Side-chain changes in a minibinder against a Limnobaculum surface-adhesin protein E-like domain

Target sequence: MKNKLIKLLVFSVALITAGCANDNFDEQELTFLNSDGERDIYLSKVNHTYNDNPVLSYFYYIQHYEEPKEVGGKEIGSSKSIFLFDCSIKNKFSLFPPVLYTTEYATGEPAYSLNLPGQWTIGETDDNLAGTLWKAACTEKYKELNPS

Starting binder, 74 residues: MALEEDYSDRELEQLMRTWIQFLKEVNREEYEEALAIRRRYAEEGGDPDEAFEEISAVVWNFFRDFGLPPPSNN

Predicted starting complex, target first:
Amino acid sequence: MKNKLIKLLVFSVALITAGCANDNFDEQELTFLNSDGERDIYLSKVNHTYNDNPVLSYFYYIQHYEEPKEVGGKEIGSSKSIFLFDCSIKNKFSLFPPVLYTTEYATGEPAYSLNLPGQWTIGETDDNLAGTLWKAACTEKYKELNPS
Amino acid sequence: MALEEDYSDRELEQLMRTWIQFLKEVNREEYEEALAIRRRYAEEGGDPDEAFEEISAVVWNFFRDFGLPPPSNN
């Protein structure tokens, strides 16, 4: 347990509160994942529990577009999705359709949110991003659910 | 944002109407495609779950330009 982080968090929260316009961006705490020259892909540093179900874990998956994309007269600079994992079944995941933003890192008010539902997939291989993230989010929980 | 199983059938039908209205605003060709799918299933009495899957695929195709992979080649 890292008691010094608790003290730093209290100090940081006070600073974030004072600069309200930046609170949403600072709270995202993103890790750069990769770039293909057209977009930069980021992932949230920590995973989250979906709907209070400890078997379901997700990361925020954010894309920043090098060239903004025009949609309905708006310039879209980023998108934010949920990359969801079912820890009860190996390599089971759902990448949700994105919420679109005019900002660079999915901050502020959404430009478009369609509520298109995510669908479950079980990957045939695990040597890809989905397999890597499933292992990161789910290895310990899967062992708890499937003791041998 | 939610998984498909988190929505009732009535909610999914309402979402499809919202998606079709969105397509009308942003992409005429995909809008006409979604309308044709809905009309075909209404006239032919097809499975509503198949209509939903076909229309969601049209909306997913719109997001392809944003580089989001569909789940396992829907």

The target is a surface-adhesin protein E-like domain-containing protein from Limnobaculum. At the outset, binder helices 1 and 3 cover a largely nonpolar surface that includes target Val71, Pro97, Pro98, Leu100 and the loop from Tyr112 to Pro117. The binder's N-terminus reaches target Tyr50, Leu84 and Phe96.

All structures and outcomes here are computed, and none is measured. Each variant is built on the running best and compared with it, and its changes are carried forward only if it ranks higher.

(1) The predicted effect of Leu68→Phe on binding is favorable. Leu68, in the loop after helix 3, touches only target Pro98. Phenylalanine keeps that contact and adds target Tyr61, Gln63, Ser81 and Leu95, so the larger ring probably fills space that leucine leaves open. The change is carried forward.

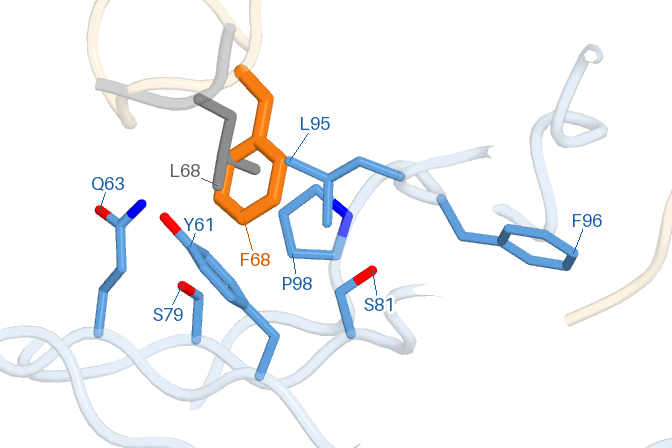
Leu68→Phe near target Tyr61, Gln63, Leu95 and Pro98, with the old side chain gray, the new one orange and target residues blue. These views use one predicted model apiece and draw its polar contacts as dashes; the discussion ignores those that don't recur across predictions.

(2) Predicted affinity increases following Trp60→Arg and Pro69→Leu. On helix 3, Trp60 rests against target Pro97 and Leu116. Arginine gives up Pro97, keeps Leu116, reaches Gln119 and hydrogen-bonds to the backbone of Pro117. A long hydrogen-bond donor plausibly suits this loop edge. Binder position 69 has no lasting contact before or after, but neither change is tested alone. Both are carried forward.

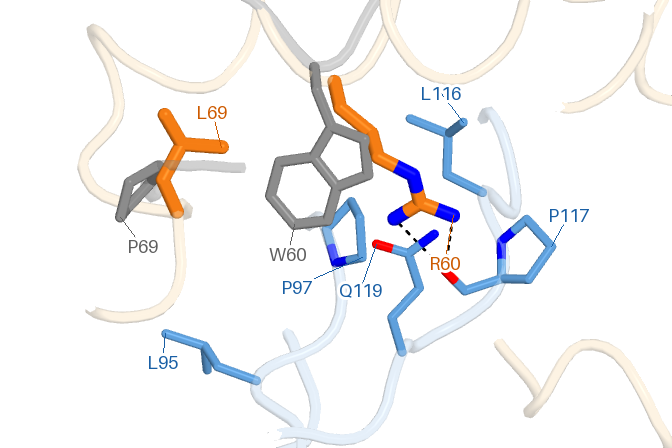
Trp60→Arg and Pro69→Leu with target Leu95, Pro97, Leu116, Pro117 and Gln119.

(3) The Ala2→Phe form is predicted to grip the target much less tightly. A backbone hydrogen bond from Ala2 to target Gly118 gives way to a ring contact with target Pro117. The binder repositions, and its Met1 leaves target Ser81, Ile82 and Phe96. In this pose, the ring may be hard to fit without disturbing the N-terminus.

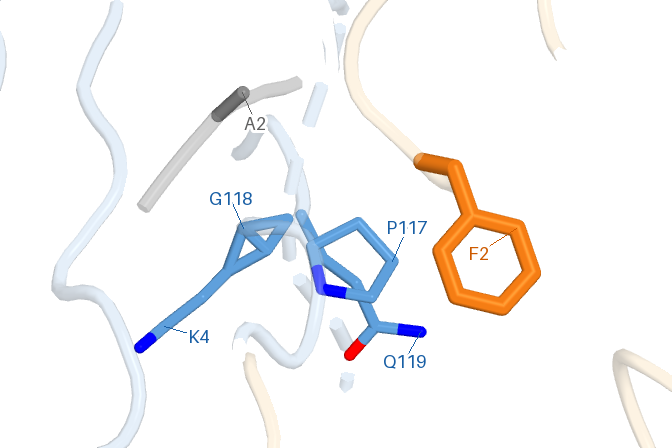
Ala2→Phe near target Pro117, Gly118 and Gln119, with the old binder overlaid on the new pose.

(4) Computed ranking places Ala2→Tyr with Leu3→Trp far below the running best. The bond to target Gly118 is again lost, along with Leu3's backbone bond to target Tyr50 and its nonpolar seat among Leu84, Phe96 and Trp120. Neither new ring finds a stable partner, and the pose moves. Their combined bulk may be the cause.

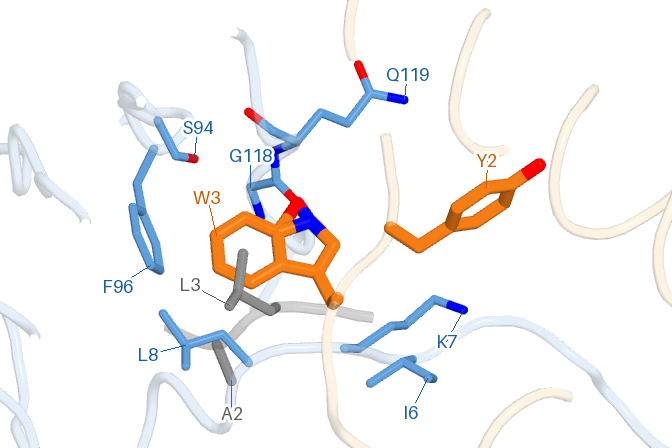
Ala2→Tyr and Leu3→Trp near target Phe96, Gly118 and Gln119, with the old binder overlaid on the new pose.

(5) The Phe62→Ile variant is predicted to bind far less tightly. Phe62, on helix 3, lies against target Val71, whereas isoleucine holds no contact. The shorter, branched side chain apparently cannot span the gap. Binder Met1 also loses contacts, and a new one between binder Val26 and target Tyr112 does not compensate.

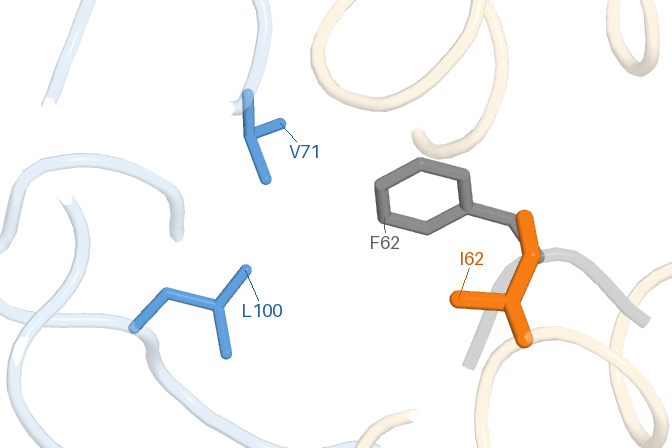
Phe62→Ile with target Val71 and Leu100.

(6) The modelled effect of Leu3→Met with Trp19→Phe on binding is neutral. Met3 loses leucine's contacts. On helix 1, Phe19 still meets target Leu114 and Leu116, but it loses Pro117 and lacks the indole NH that bonds to the Leu114 backbone. As the pose adjusts, binder Leu15, Phe22 and Glu25 gain contacts along the same target loop, perhaps offsetting the losses.

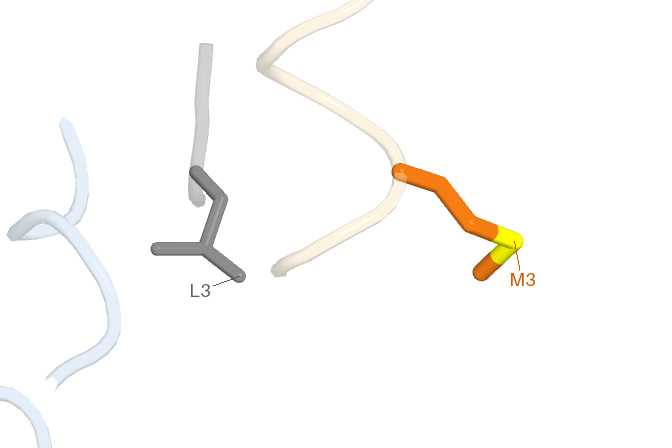
Leu3→Met, with the old binder overlaid on the new pose and no target residue near enough to draw.

(7) Predicted affinity increases following Glu30→His, Glu54→Asn and Phe66→Glu. Binder positions 30 and 54 have no persistent contact in either form. Phe66 occupies a patch formed by target Tyr65, Lys69, Val71, Ile76 and Leu100, while Glu66 makes only a backbone hydrogen bond to Lys69.

The binder settles differently, however, and its Phe68 takes over that patch. Binder Glu5 and Tyr7 form backbone bonds with target Leu8 and Ile6, as paired strands do. This rearrangement may explain the gain, which cannot be assigned to one change. All three are carried forward.

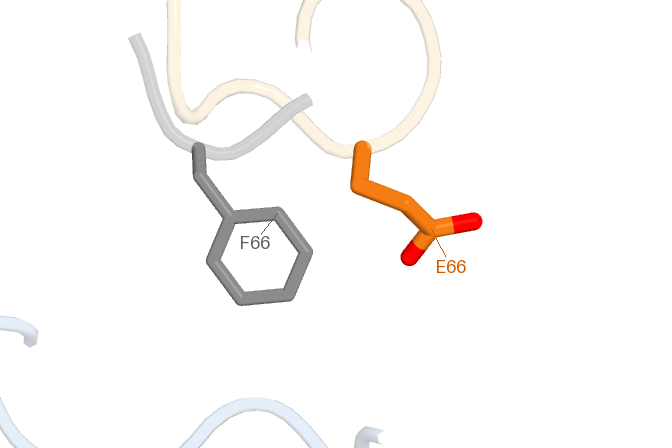
Phe66→Glu, with the old binder overlaid on the new pose and no target residue near enough to draw.

(8) The Leu15→Ile form is expected to grip the target less tightly. Leu15, on helix 1, only grazes target Leu8, Leu114 and Asn115, and isoleucine loses these contacts. Nearby binder Leu12 also parts from target Leu8. Such light contacts explain little, although branching next to the backbone may disturb the helix.

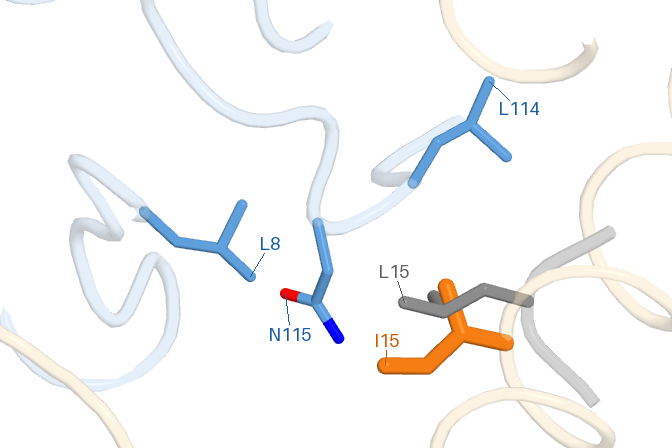
Leu15→Ile with target Leu8, Leu114 and Asn115.

(9) Computed ranking places Leu3→Ala level with the running best. Alanine gives up target Leu9 and Leu84 but retains the Tyr50 contact and the backbone hydrogen bond with Val10. The leucine side chain seems to add little in this pose.

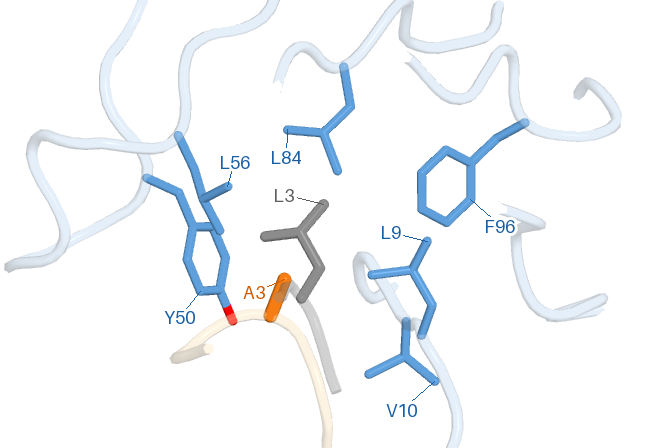
Leu3→Ala with target Leu9, Val10, Tyr50 and Leu84.

(10) The Glu5→Ile variant is predicted to bind about as tightly as the running best. Position 5, in the binder's short strand, loses its backbone bond with target Leu8 and its contact with Val10. Isoleucine replaces neither, which suggests that this part of the pairing is dispensable.

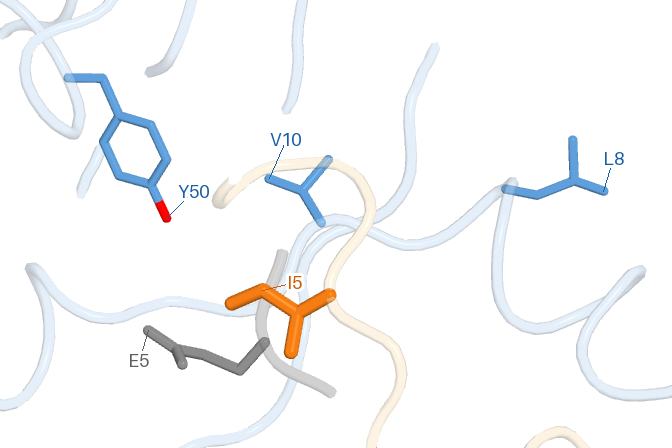
Glu5→Ile with target Leu8, Val10 and Tyr50.

(11) The predicted effect of Arg38→Tyr with Asn73→Thr on binding is neutral. Position 38, on helix 2, stays off the interface. Near the C-terminus, Thr73 meets target Leu95 where asparagine has no regular partner. Small gains and losses elsewhere may cancel.

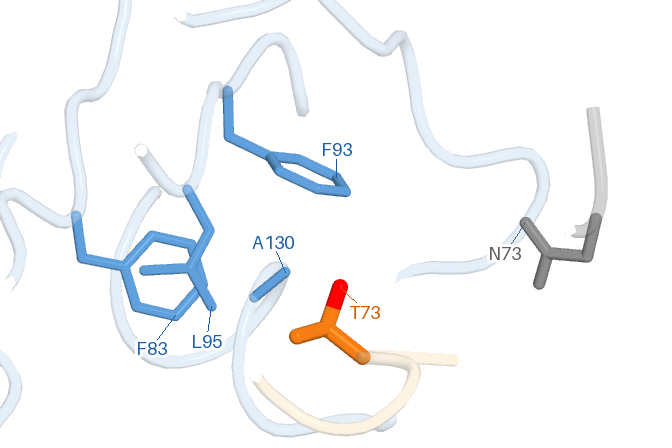
Asn73→Thr near target Phe83, Phe93, Leu95 and Ala130, with the old binder overlaid on the new pose.

(12) Modelled affinity is maintained following Phe52→Trp. The helix 3 ring trades target Leu8 for target Pro117 as the binder moves. Binder Glu5 loses its strand pairing, while Met1 regains target Ser81, Phe96 and Val99. One set of contacts appears to substitute for another.

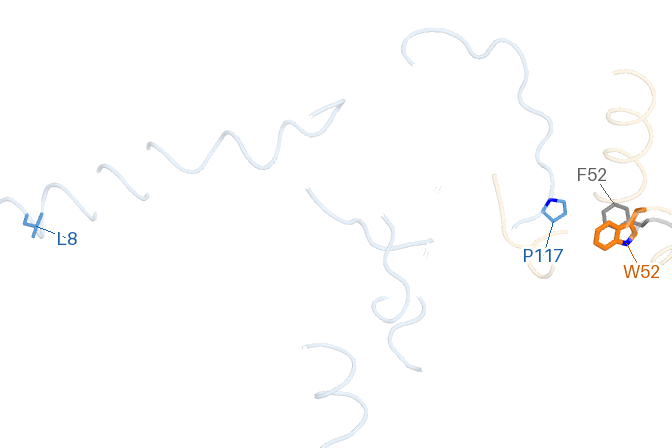
Phe52→Trp with target Leu8 and Pro117.

(13) The form carrying Glu5→Leu and Arg60→Lys is predicted to grip the target about as tightly as before. Leu5 exchanges target Leu8 and Val10 for Phe11, and binder Tyr7 loses its strand contacts. Lys60 trades target Gln119 for Pro97 and Pro117 while preserving the hydrogen bond to the Pro117 backbone. Either long, basic side chain seems able to supply that bond.

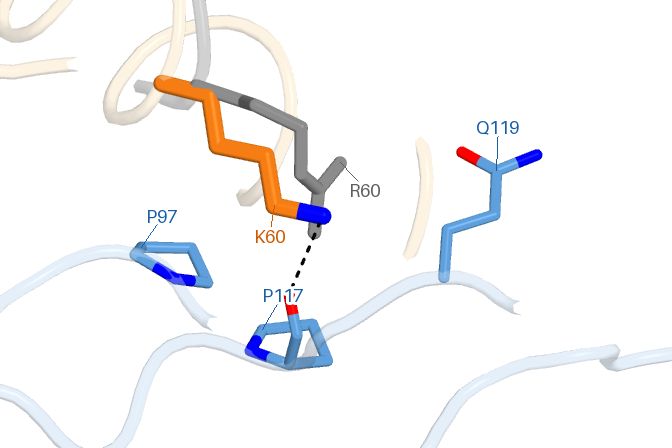
Arg60→Lys with target Pro97, Pro117 and Gln119.

(14) Computed ranking places the combination of Leu3→Trp, Tyr7→Asp and Glu66→Trp level with the running best. The pose changes, and binder positions 3 and 7 let go of the target, including their backbone bonds with Val10 and Ile6. Trp66 keeps the bond to target Lys69, which needs no particular side chain. Added contacts from binder Arg60, Phe63 and Phe68 may compensate for the detached strand.

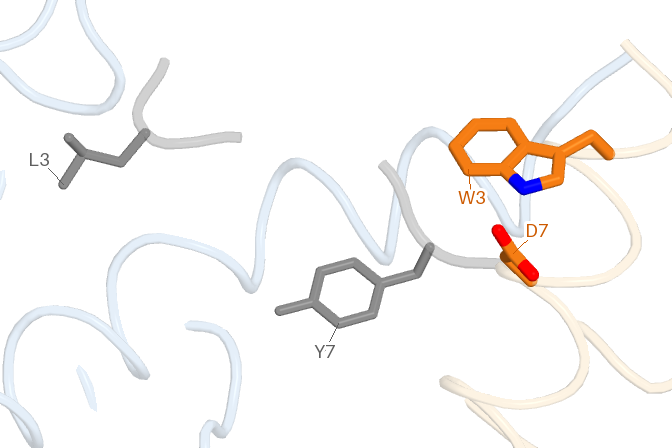
Leu3→Trp and Tyr7→Asp, with the old binder overlaid on the new pose and no target residue near enough to draw.

(15) The variant with Ala2→Phe, Glu53→Leu and Asn73→Thr is predicted to bind about as tightly as the running best. Position 2 goes from brushing target Tyr50 to brushing Gln119 and Trp120 in an altered pose. Position 53 has no lasting contact either way, and Thr73 only skims target Leu95 and its surroundings. Unlike in variant 3, Ala2 has no bond with target Gly118 to lose, which may be why the ring is tolerated.

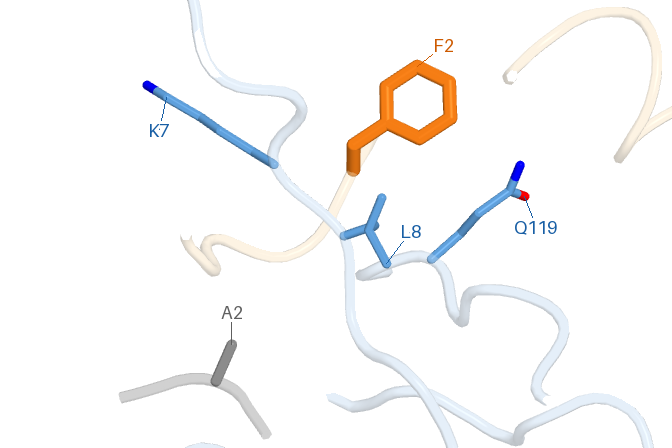
Ala2→Phe near target Lys7, Leu8 and Gln119, with the old binder overlaid on the new pose.

(16) The predicted effect of Leu69→Phe on binding is detrimental. In the running best, this loop leucine sits against target Pro97 and Pro98. Phenylalanine keeps Pro97 and gains a backbone bond to target Arg39, but loses Pro98. The flat ring probably fits the proline pair less well.

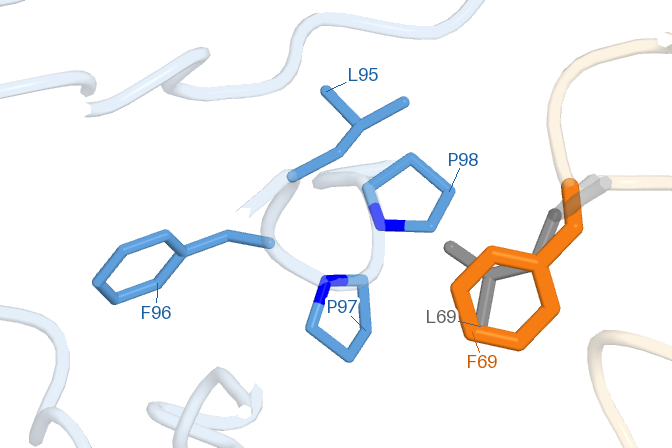
Leu69→Phe with target Leu95, Phe96, Pro97 and Pro98.

(17) Predicted affinity decreases following Val26→Tyr and Gly67→Ala. On helix 1, Val26 contacts target Val71 and Gly72, while tyrosine keeps only Val71. Ala67 preserves the backbone bond to target Arg39, but the pose moves and binder Glu5 unpairs. Either bulk at 26 or reduced loop flexibility at 67 could be responsible.

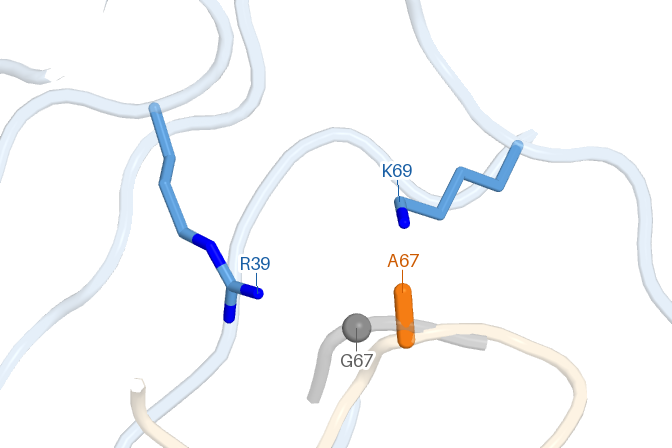
Gly67→Ala with target Arg39 and Lys69.

(18) The form carrying Leu3→Ile, Phe22→Arg and Arg60→Lys is predicted to grip the target much less tightly. The binder repositions, and Ile3 leaves leucine's partners for target Trp120. Lys60 bonds to target Gln119 instead of Pro117. Arg22 keeps target Tyr112 and Leu114 and gains a backbone bond to Tyr112, but loses phenylalanine's contact with Val71. Since other variants tolerate changes at 3 and 60, a charge on this nonpolar surface is the likeliest cause, though it is not tested alone.

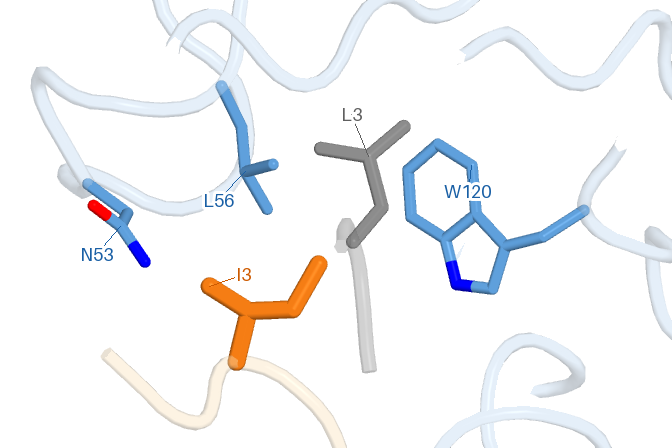
Leu3→Ile near target Asn53, Leu56 and Trp120, with the old binder overlaid on the new pose.

The best design overall is variant 7, which combines Glu30→His, Glu54→Asn, Trp60→Arg, Phe66→Glu, Leu68→Phe and Pro69→Leu. It is predicted to bind far better than the starting design, and its interface is modelled with confidence.

Final sequence: MALEEDYSDRELEQLMRTWIQFLKEVNREHYEEALAIRRRYAEEGGDPDEAFENISAVVRNFFRDEGFLPPSNN

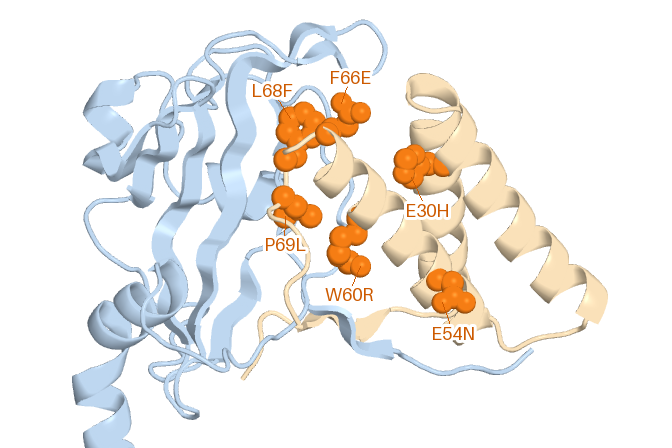
The final complex, with the target pale blue, the binder pale orange and side chains that differ from the start as orange spheres.

The predictions favor nonpolar coverage of target Val71, the Pro97–Pro98 pair and Leu114 to Pro117. In the binder, this means phenylalanine at 68 for the patch around target Tyr65 and Leu100, and leucine at 69 beside the prolines. Aromatic rings at 19, 22 and 63, with valine at 26 and 59, complete that surface. At its edge, the models favor arginine at 60, or possibly lysine, bonding to the target Pro117 backbone.

Binder positions 3, 5, 7, 52 and 66 appear more permissive in the final pose. The predictions argue against isoleucine at 15, phenylalanine at 69 and, at least in the earlier pose, isoleucine at 62 or a large ring at 2. With less certainty, they also disfavor a charge at 22 and enlarging 26 and 67 together.